Learning from a minibinder for a DUF4352 domain-containing protein, one mutant at a time

The target is a DUF4352 domain-containing protein from unclassified Frondihabitans.

Target sequence: MHVSDIQSVEGKGNGIGEISGPAIRFDVTVTNDGSTAVALDTAVVNVTSGAAKTPADELVSVRTGFPTSVAPGKSATAVYTFTLAKADRKDVGISFDYRAGTPVVAFTGNVPD

Starting binder sequence: MNFIIEVEVPSDSNFPWYAEVVLFDDDEYEYWYAWDVEELDEGRIRLTVYFFKRKKGEEEEEN

The two are predicted to dock like this:
Amino acid sequence: MHVSDIQSVEGKGNGIGEISGPAIRFDVTVTNDGSTAVALDTAVVNVTSGAAKTPADELVSVRTGFPTSVAPGKSATAVYTFTLAKADRKDVGISFDYRAGTPVVAFTGNVPD
Amino acid sequence: MNFIIEVEVPSDSNFPWYAEVVLFDDDEYEYWYAWDVEELDEGRIRLTVYFFKRKKGEEEEEN
């Protein structure tokens, strides 16, 4: 399975309120190393920018989302695209919250380009 | 270990990526995590979080 890097892309939004423009795209892969299925139907991925954690808008129309669950020993990959002006690419946060009341994962770093 | 989350991102040498996990207290289960950053070729990195969950009462309590 191949996973794409975060890329600076031209985002084309097709939904109401979606704005085309500079964006980042990245893959999120969940691998289930346990003995029971992991539900992903409530998973939420968010992007923030800067120390103020300003939320970026997702281009939902182009998301390749997760399946409903991941069986033991299997993986699932989702592809997300968020609009993010090039000036806002410092202190970028990518968060993954797969179910309310469970641990929330956040990755923090700079996006080049 | 229950599941693993991996994210592949481009790396900026001026500000390295890191991970944080927010854990919740639970009367029935212990939770913990480990995380790793792997430098890949072409200025990319892979960020990985490993989640662990174990039912309380199956181990000695730590002071």

Every structure and every change in binding described here is computed, not measured.

The first mutant carries N2L, I5V and Y31W, all made in the starting design. Should N2L/I5V/Y31W be adopted, the target is predicted to be held about equally tightly, so the starting design stays the best design so far. Binder residues 2 and 5 lie on the first strand. Asn2 pairs through its backbone with target Asp33 and Gly34; Leu2 keeps only the Asp33 pairing but rests its side chain there. Ile5 sits against target Phe96 and Val105, and Val5 against Phe96 and Phe107. On the third strand, Tyr31 has no lasting contact, while Trp31 reaches target Pro103. Valine is smaller than isoleucine but just as nonpolar, which may be why the greasy contact survives.

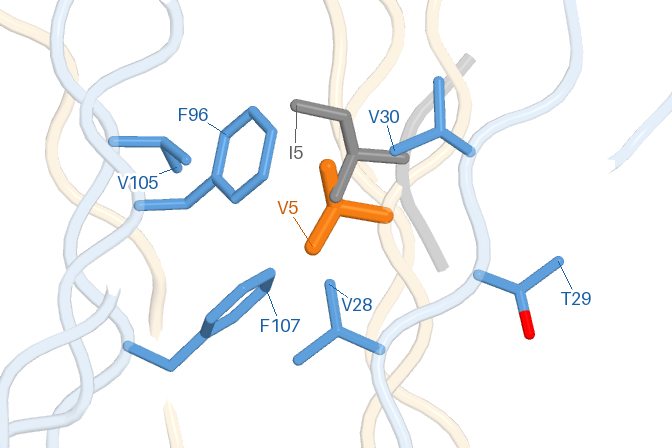
Binder substitution I5V, with the old side chain in gray, the new one in orange, and target residues Val28, Thr29, Val30, Phe96, Val105 and Phe107 in blue. Each close-up shows one of several predicted models, with close polar atoms joined by dashes; some don't hold up in repeat predictions, and the text doesn't count them.

The next mutant combines E8K on the first strand with L47P and V49F on the fourth. The E8K/L47P/V49F variant is predicted to lose affinity for the target, and it is set aside. In the best design so far, Glu8 touches target Val3, Leu47 covers Phe107, and Val49 lies against Val105 and Phe107. The mutant's predicted placement is too uncertain for its new contacts to be read. Proline generally fits poorly inside a strand, so L47P may contribute, but the three substitutions are not separated.

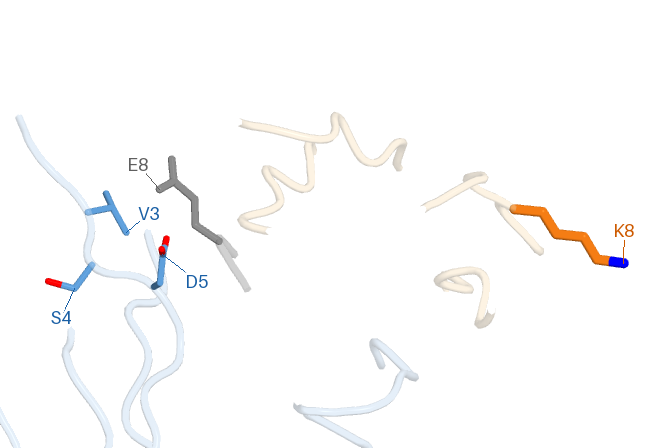
Binder substitution E8K, laid onto the earlier design's pose, near target residues Val3, Ser4 and Asp5.

Three fourth-strand substitutions come next: R44K, L47V and V49L. The predicted status of R44K/L47V/V49L is affinity diminished versus the best design so far, which remains unchanged. Arg44 forms a salt bridge with target Asp5, while Leu47 and Val49 cover Phe107, with Val49 also touching Val105. Lysine keeps the positive charge, and the other two changes keep nonpolar side chains, so the chemistry looks conservative. Again the modelled complex is not settled enough to show what replaces the old contacts, and the cause stays open.

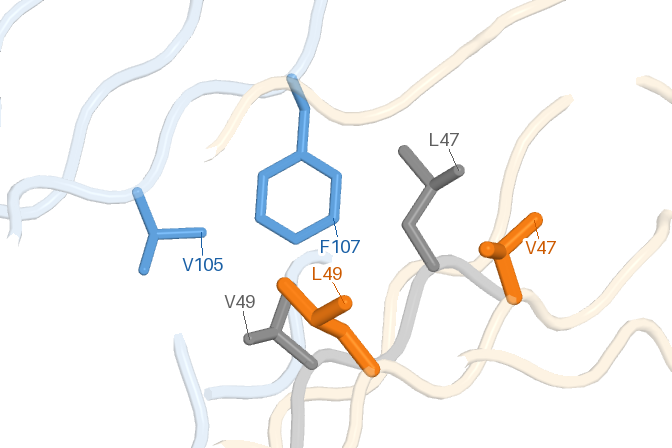
Binder substitutions V49L and L47V beside target residues Val105 and Phe107.

Now the first strand takes N2I, E6K and E8F together. N2I/E6K/E8F in the binder is expected to lower affinity for the target, and the mutant is not carried forward. Before the change, Asn2 and Glu6 pair through their backbones with the target, Asn2 at Asp33 and Gly34 and Glu6 at Thr29, while Glu8 touches Val3. No reliable arrangement is predicted afterwards. E6K reverses a charge and E8F removes one, but the contacts do not show which substitution matters.

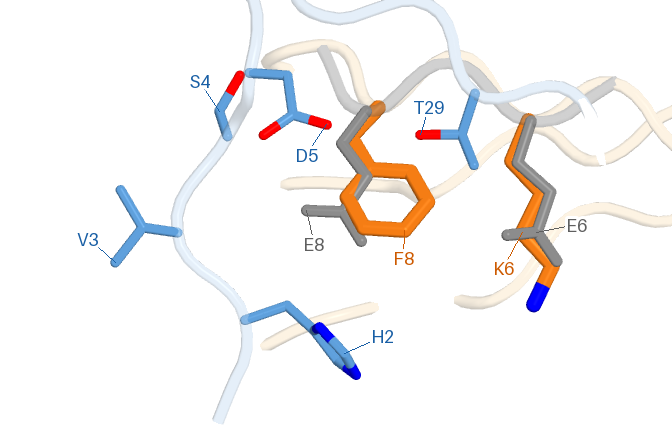
Binder substitutions E8F and E6K near target residues His2, Val3, Ser4, Asp5 and Thr29.

The following mutant has E8Y on the first strand, F15W in the loop after it, and R44M on the fourth strand. Binding to the target is examined for E8Y/F15W/R44M, and the predicted result is near parity with the best design so far, which is kept. Tyr8 leaves Val3, rests on target Asp5 and gains backbone pairing with Ile6. Trp15 loses the contacts Phe15 has with Gly109 and Asn110. Met44 still touches Asp5 but, being uncharged, cannot keep arginine's salt bridge. The gains at residue 8 may offset the losses elsewhere.

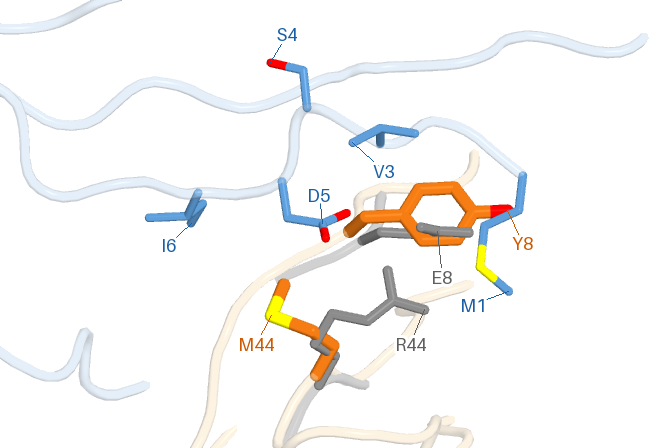
Binder substitutions E8Y and R44M near target residues Met1, Val3, Ser4, Asp5 and Ile6.

Next come M1S at the chain's start, F3L on the first strand and F51L on the fourth. Computed for M1S/F3L/F51L: far tighter binding to the target, and all three substitutions enter the best design so far. Phe3 touches only target Tyr98, whereas Leu3 reaches Val30, Asn32, Val38 and Tyr98. Residue 1 makes only marginal contact with Asp33 and Gly34 either way, and Leu51 gives up Phe51's hold on Pro103. Elsewhere, Ile4 now packs against Thr31 and Asp33, and Asp12 hydrogen-bonds to Asn110. The broader nonpolar contact of Leu3 probably helps, though no variant isolates it.

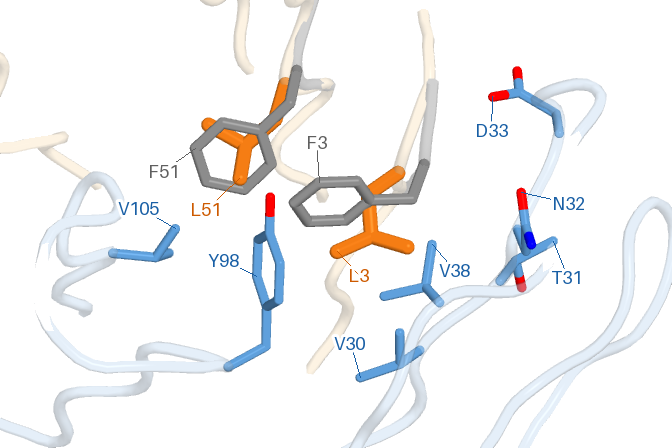
Binder substitutions F3L and F51L among target residues Val30, Thr31, Asn32, Asp33, Val38, Tyr98 and Val105.

On that design, the next mutant sets A19V on the second strand, Y31W on the third and R44Y on the fourth. Should A19V/Y31W/R44Y be adopted, the target is predicted to be held more tightly, so this becomes the best design so far. Val19 stays against target Phe107, where Ala19 was. Trp31 touches Thr102 as well as Pro103, and Tyr44 adds His2 to Asp5. There are costs: Trp17 no longer touches Ile6, and Glu8 comes near the like-charged Asp5. The larger side chains at 19, 31 and 44 may together cover more of the target.

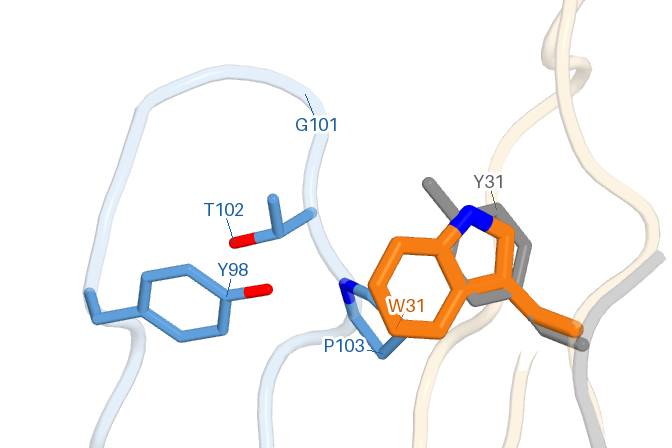
Binder substitution Y31W near target residues Tyr98, Gly101, Thr102 and Pro103.

V7F on the first strand is now joined by W17Q in the following loop and Y18E at the start of the second strand. The V7F/W17Q/Y18E variant is predicted to lose a great deal of affinity for the target, so the best design so far stands. Trp17 lies across target Phe107, Thr108, Gly109, Asn110 and Val111, and its side chain hydrogen-bonds to the backbone of Asn110. Gln17 retains only Gly109 from that set of packing contacts, though its backbone pairs with Thr108. Glu18 keeps its backbone pairing with Thr108 but loses Tyr18's side-chain contact. Phe7 actually touches more, adding Phe96 and Val105 to Val28 and Phe107. Losing the large aromatic surface of Trp17 is a likely contributor.

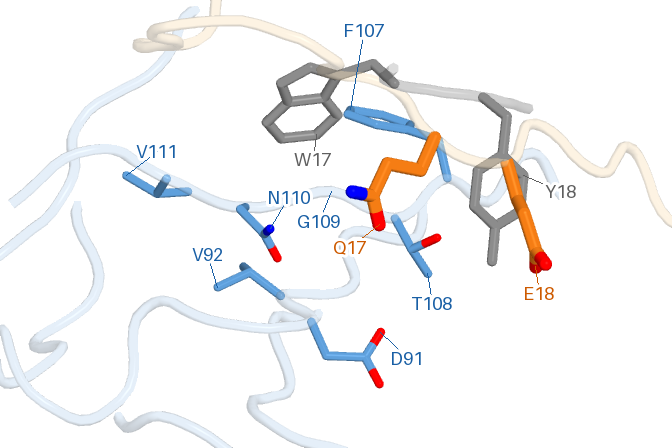
Binder substitutions W17Q and Y18E among target residues Asp91, Val92, Phe107, Thr108, Gly109, Asn110 and Val111.

Another mutant brings N2M and I5V on the first strand, with Y44M on the fourth. The predicted status of N2M/I5V/Y44M is affinity roughly retained from the best design so far, and that design is kept. Met2 preserves the backbone pairing with target Asp33 and Gly34, and Val5 covers the same Phe96 and Phe107 as Ile5. Met44 keeps Asp5 but drops His2, while Phe15 picks up Gly109. With most contacts intact and nonpolar character preserved at residue 5, a similar result is unsurprising.

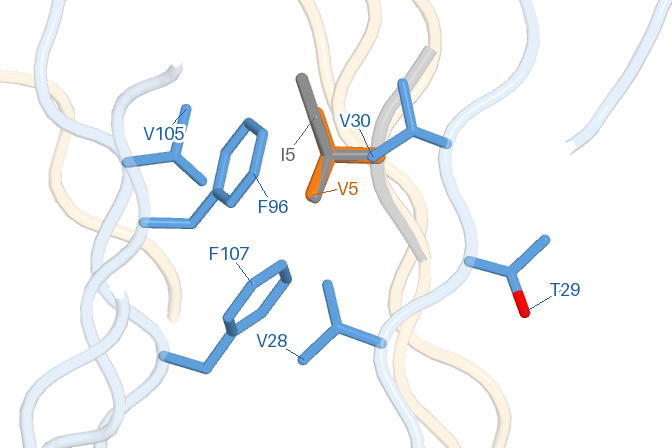
Binder substitution I5V near target residues Val28, Thr29, Val30, Phe96, Val105 and Phe107.

E6L on the first strand, F15Y in the loop and Y18N on the second strand are tested together. E6L/F15Y/Y18N in the binder is expected to lower affinity for the target, and none of it is carried forward. Leu6 keeps the backbone pairing with target Thr29 and also packs there. Tyr15 hydrogen-bonds to Asp91 and touches Asp91, Gly109 and Asn110, where Phe15 had only Asn110. Asn18 keeps the backbone pairing with Thr108 but loses Tyr18's packing on it. That is the one loss among the contacts, and asparagine's smaller, more polar side chain may explain it.

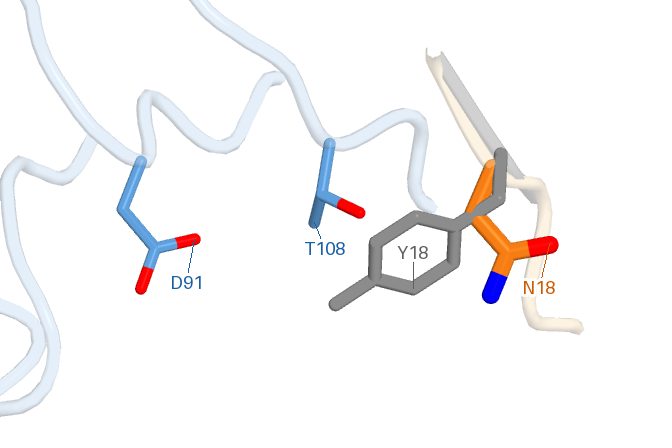
Binder substitution Y18N near target residues Asp91 and Thr108.

The next combination is E8V, W17Q and V22D, the last on the second strand. Binding to the target is examined for E8V/W17Q/V22D, and the predicted result is a large loss relative to the best design so far, which stays in place. Val8 gives up Glu8's hydrogen bond to Ser4 and backbone pairing with Ile6, pairing with Asp27 instead. Gln17 again loses most of tryptophan's packing and its side-chain hydrogen bond. Asp22 still pairs with Val104 through the backbone. The smaller aromatic-free surface at residue 17 probably hurts here too, alongside the changes at 8 and 22.

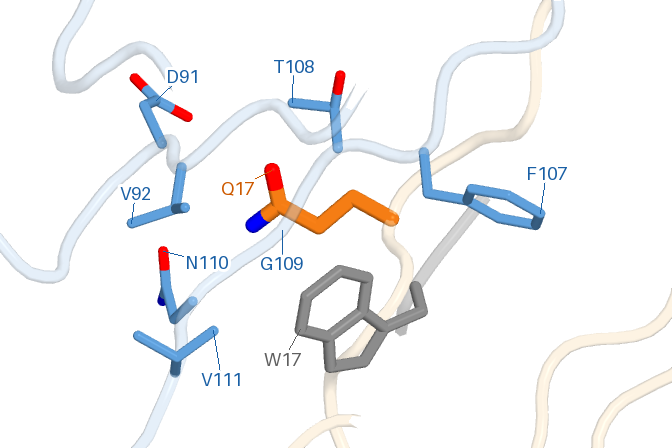
Binder substitution W17Q among target residues Asp91, Val92, Phe107, Thr108, Gly109, Asn110 and Val111.

I4N, V22L and V49F then alter the first, second and fourth strands. Computed for I4N/V22L/V49F: much weaker binding to the target, leaving the best design so far as it was. Ile4 pairs through its backbone with target Thr31 and packs on Thr31 and Asp33, Val22 pairs with Val104, and Val49 covers Val105 and Phe107. The mutant has no dependable predicted placement, so the fate of these contacts is unknown. Asparagine is far more polar than isoleucine, which may count against it, but the effects remain mixed.

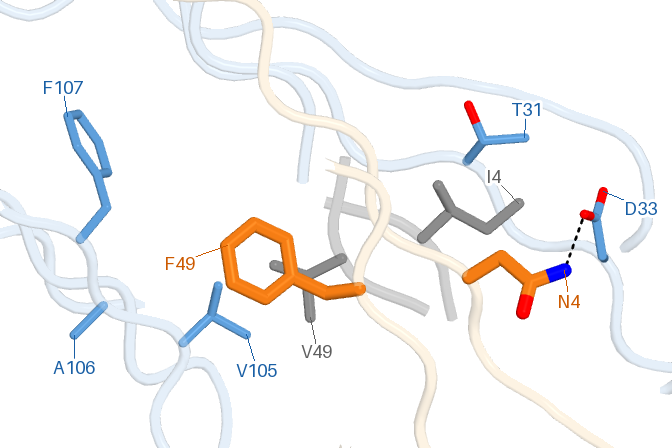
Binder substitutions I4N and V49F near target residues Thr31, Asp33, Val105, Ala106 and Phe107.

The next mutant makes E20D on the second strand, F24P in the loop beyond it and E60D near the chain's end. Should E20D/F24P/E60D be adopted, the target is predicted to be held more tightly, and the trio joins the best design so far. Asp20 keeps the backbone pairing with target Ala106, and residue 60 has no lasting contact before or after. Phe24 touches Gly101, Thr102 and Val104; Pro24 touches Gly101, Thr102 and Pro103. Phe15 also gains Asp91 and Gly109. Proline's compact nonpolar ring may suit this loop, but the gain belongs to the combination.

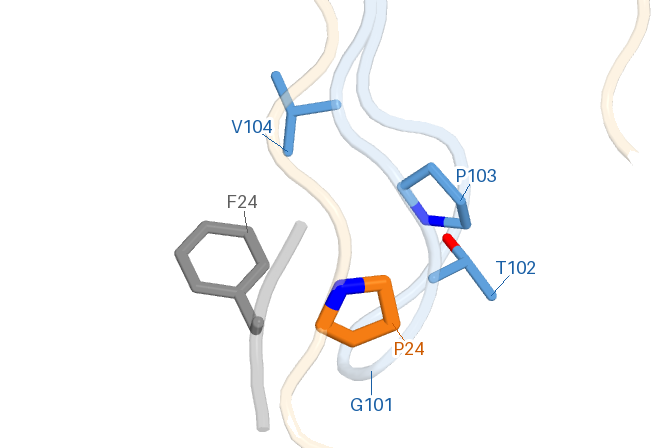
Binder substitution F24P near target residues Gly101, Thr102, Pro103 and Val104.

L3M and V9A on the first strand now meet Y44N on the fourth. The L3M/V9A/Y44N variant is predicted to lose much of its affinity for the target, so it is dropped. Met3 touches the same Val30, Asn32, Val38 and Tyr98 as Leu3, and Asn44 still touches Asp5. Ala9, however, has only marginal contact with Ile6, which Val9 covers. Glu8 loses its hydrogen bond to Ser4, and Phe15 loses Asp91 and Gly109. Alanine's smaller side chain may leave Ile6 less well covered.

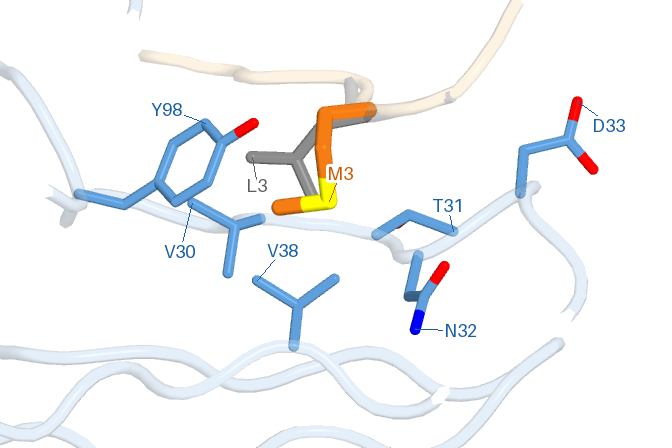
Binder substitution L3M among target residues Val30, Thr31, Asn32, Asp33, Val38 and Tyr98.

V9I is combined with D41F on the third strand and E42M in the loop after it. The predicted status of V9I/D41F/E42M is affinity diminished versus the best design so far, which is retained. Ile9 still covers target Ile6, and Trp17 gains Ile94. Residues 41 and 42 go from marginal contacts, with His2 and Met1, to none that last. Glu8 loses its backbone pairing with Ile6, and Asp12 its hydrogen bond to Asn110. Those lost polar contacts may outweigh the gain at Ile94.

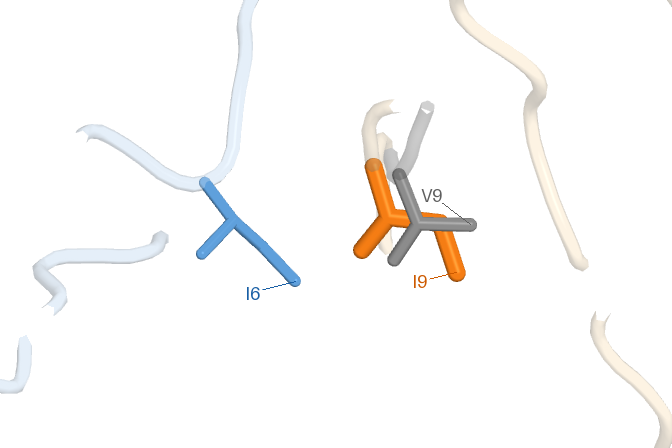
Binder substitution V9I near target residue Ile6.

One more mutant joins F15W in the loop, V19T on the second strand and E42V. F15W/V19T/E42V in the binder is expected to lower affinity for the target by a large margin, and the best design so far does not change. Trp15 loses Phe15's contacts with target Asp91, Gly109 and Asn110. Thr19 still touches Phe107, and Val42 has no lasting contact. Trp17 gains Ile94, while Glu8 loses its hydrogen bond to Ser4. Threonine is more polar than valine, which may suit Phe107 less well, though the three effects cannot be separated.

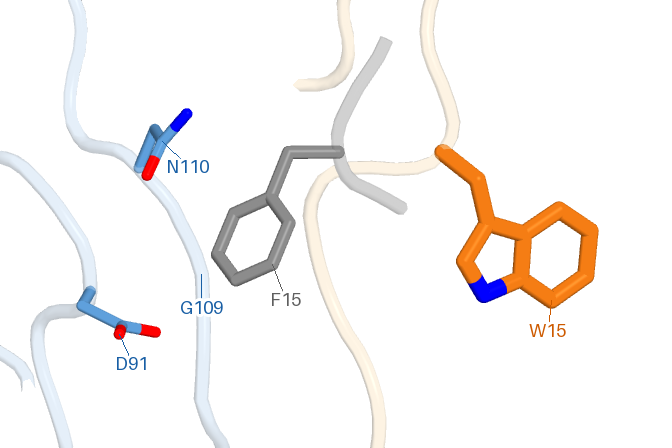
Binder substitution F15W near target residues Asp91, Gly109 and Asn110.

The overall best is therefore the starting design with M1S/F3L/F51L, A19V/Y31W/R44Y and E20D/F24P/E60D, predicted to bind far more tightly than the start.

Final binder sequence: SNLIIEVEVPSDSNFPWYVDVVLPDDDEYEWWYAWDVEELDEGYIRLTVYLFKRKKGEEDEEN

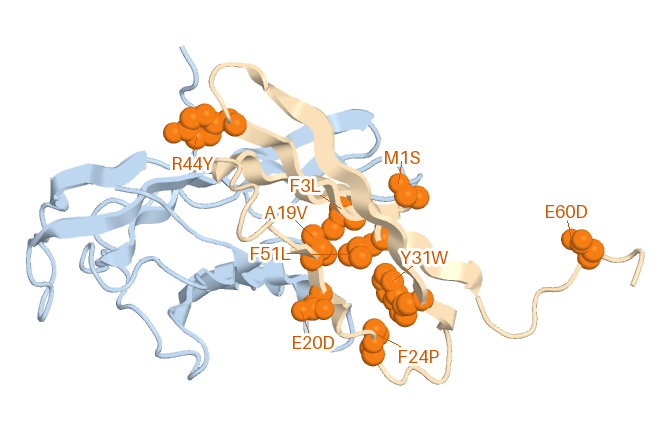
The whole final complex, with the target in pale blue, the binder in pale orange, and side chains that differ from the start shown as orange spheres.

What the predictions favor for this target is a binder with two strands that pair with it through their backbones: residues 2, 4, 6 and 8 along target residues 29 to 34 and Ile6, and residues 18, 20 and 22 along Val104, Ala106 and Thr108. Between these pairings, nonpolar side chains do much of the covering. Leucine at 3 suits the patch around Val30, Val38 and Tyr98, and isoleucine or valine at 5 serves Phe96 and Phe107. Valine at 9 and 19 covers Ile6 and Phe107, and leucine at 47 and valine at 49 add to the cover over Phe107. A large aromatic at 17 appears especially valuable, since both glutamine mutants fare far worse, though always with other substitutions. Tyrosine at 18 and phenylalanine at 15 also look worth keeping, with less certainty: Trp15 appears once at parity and once in a large loss. Near the target's Pro103, tryptophan at 31 and proline at 24 are favored as parts of successful combinations. Residue 44, beside Asp5, accepts tyrosine or methionine. The predictions advise against trimming or adding polarity to the nonpolar positions, and against altering 47 and 49 casually, while leaving open which member of each losing combination does the harm.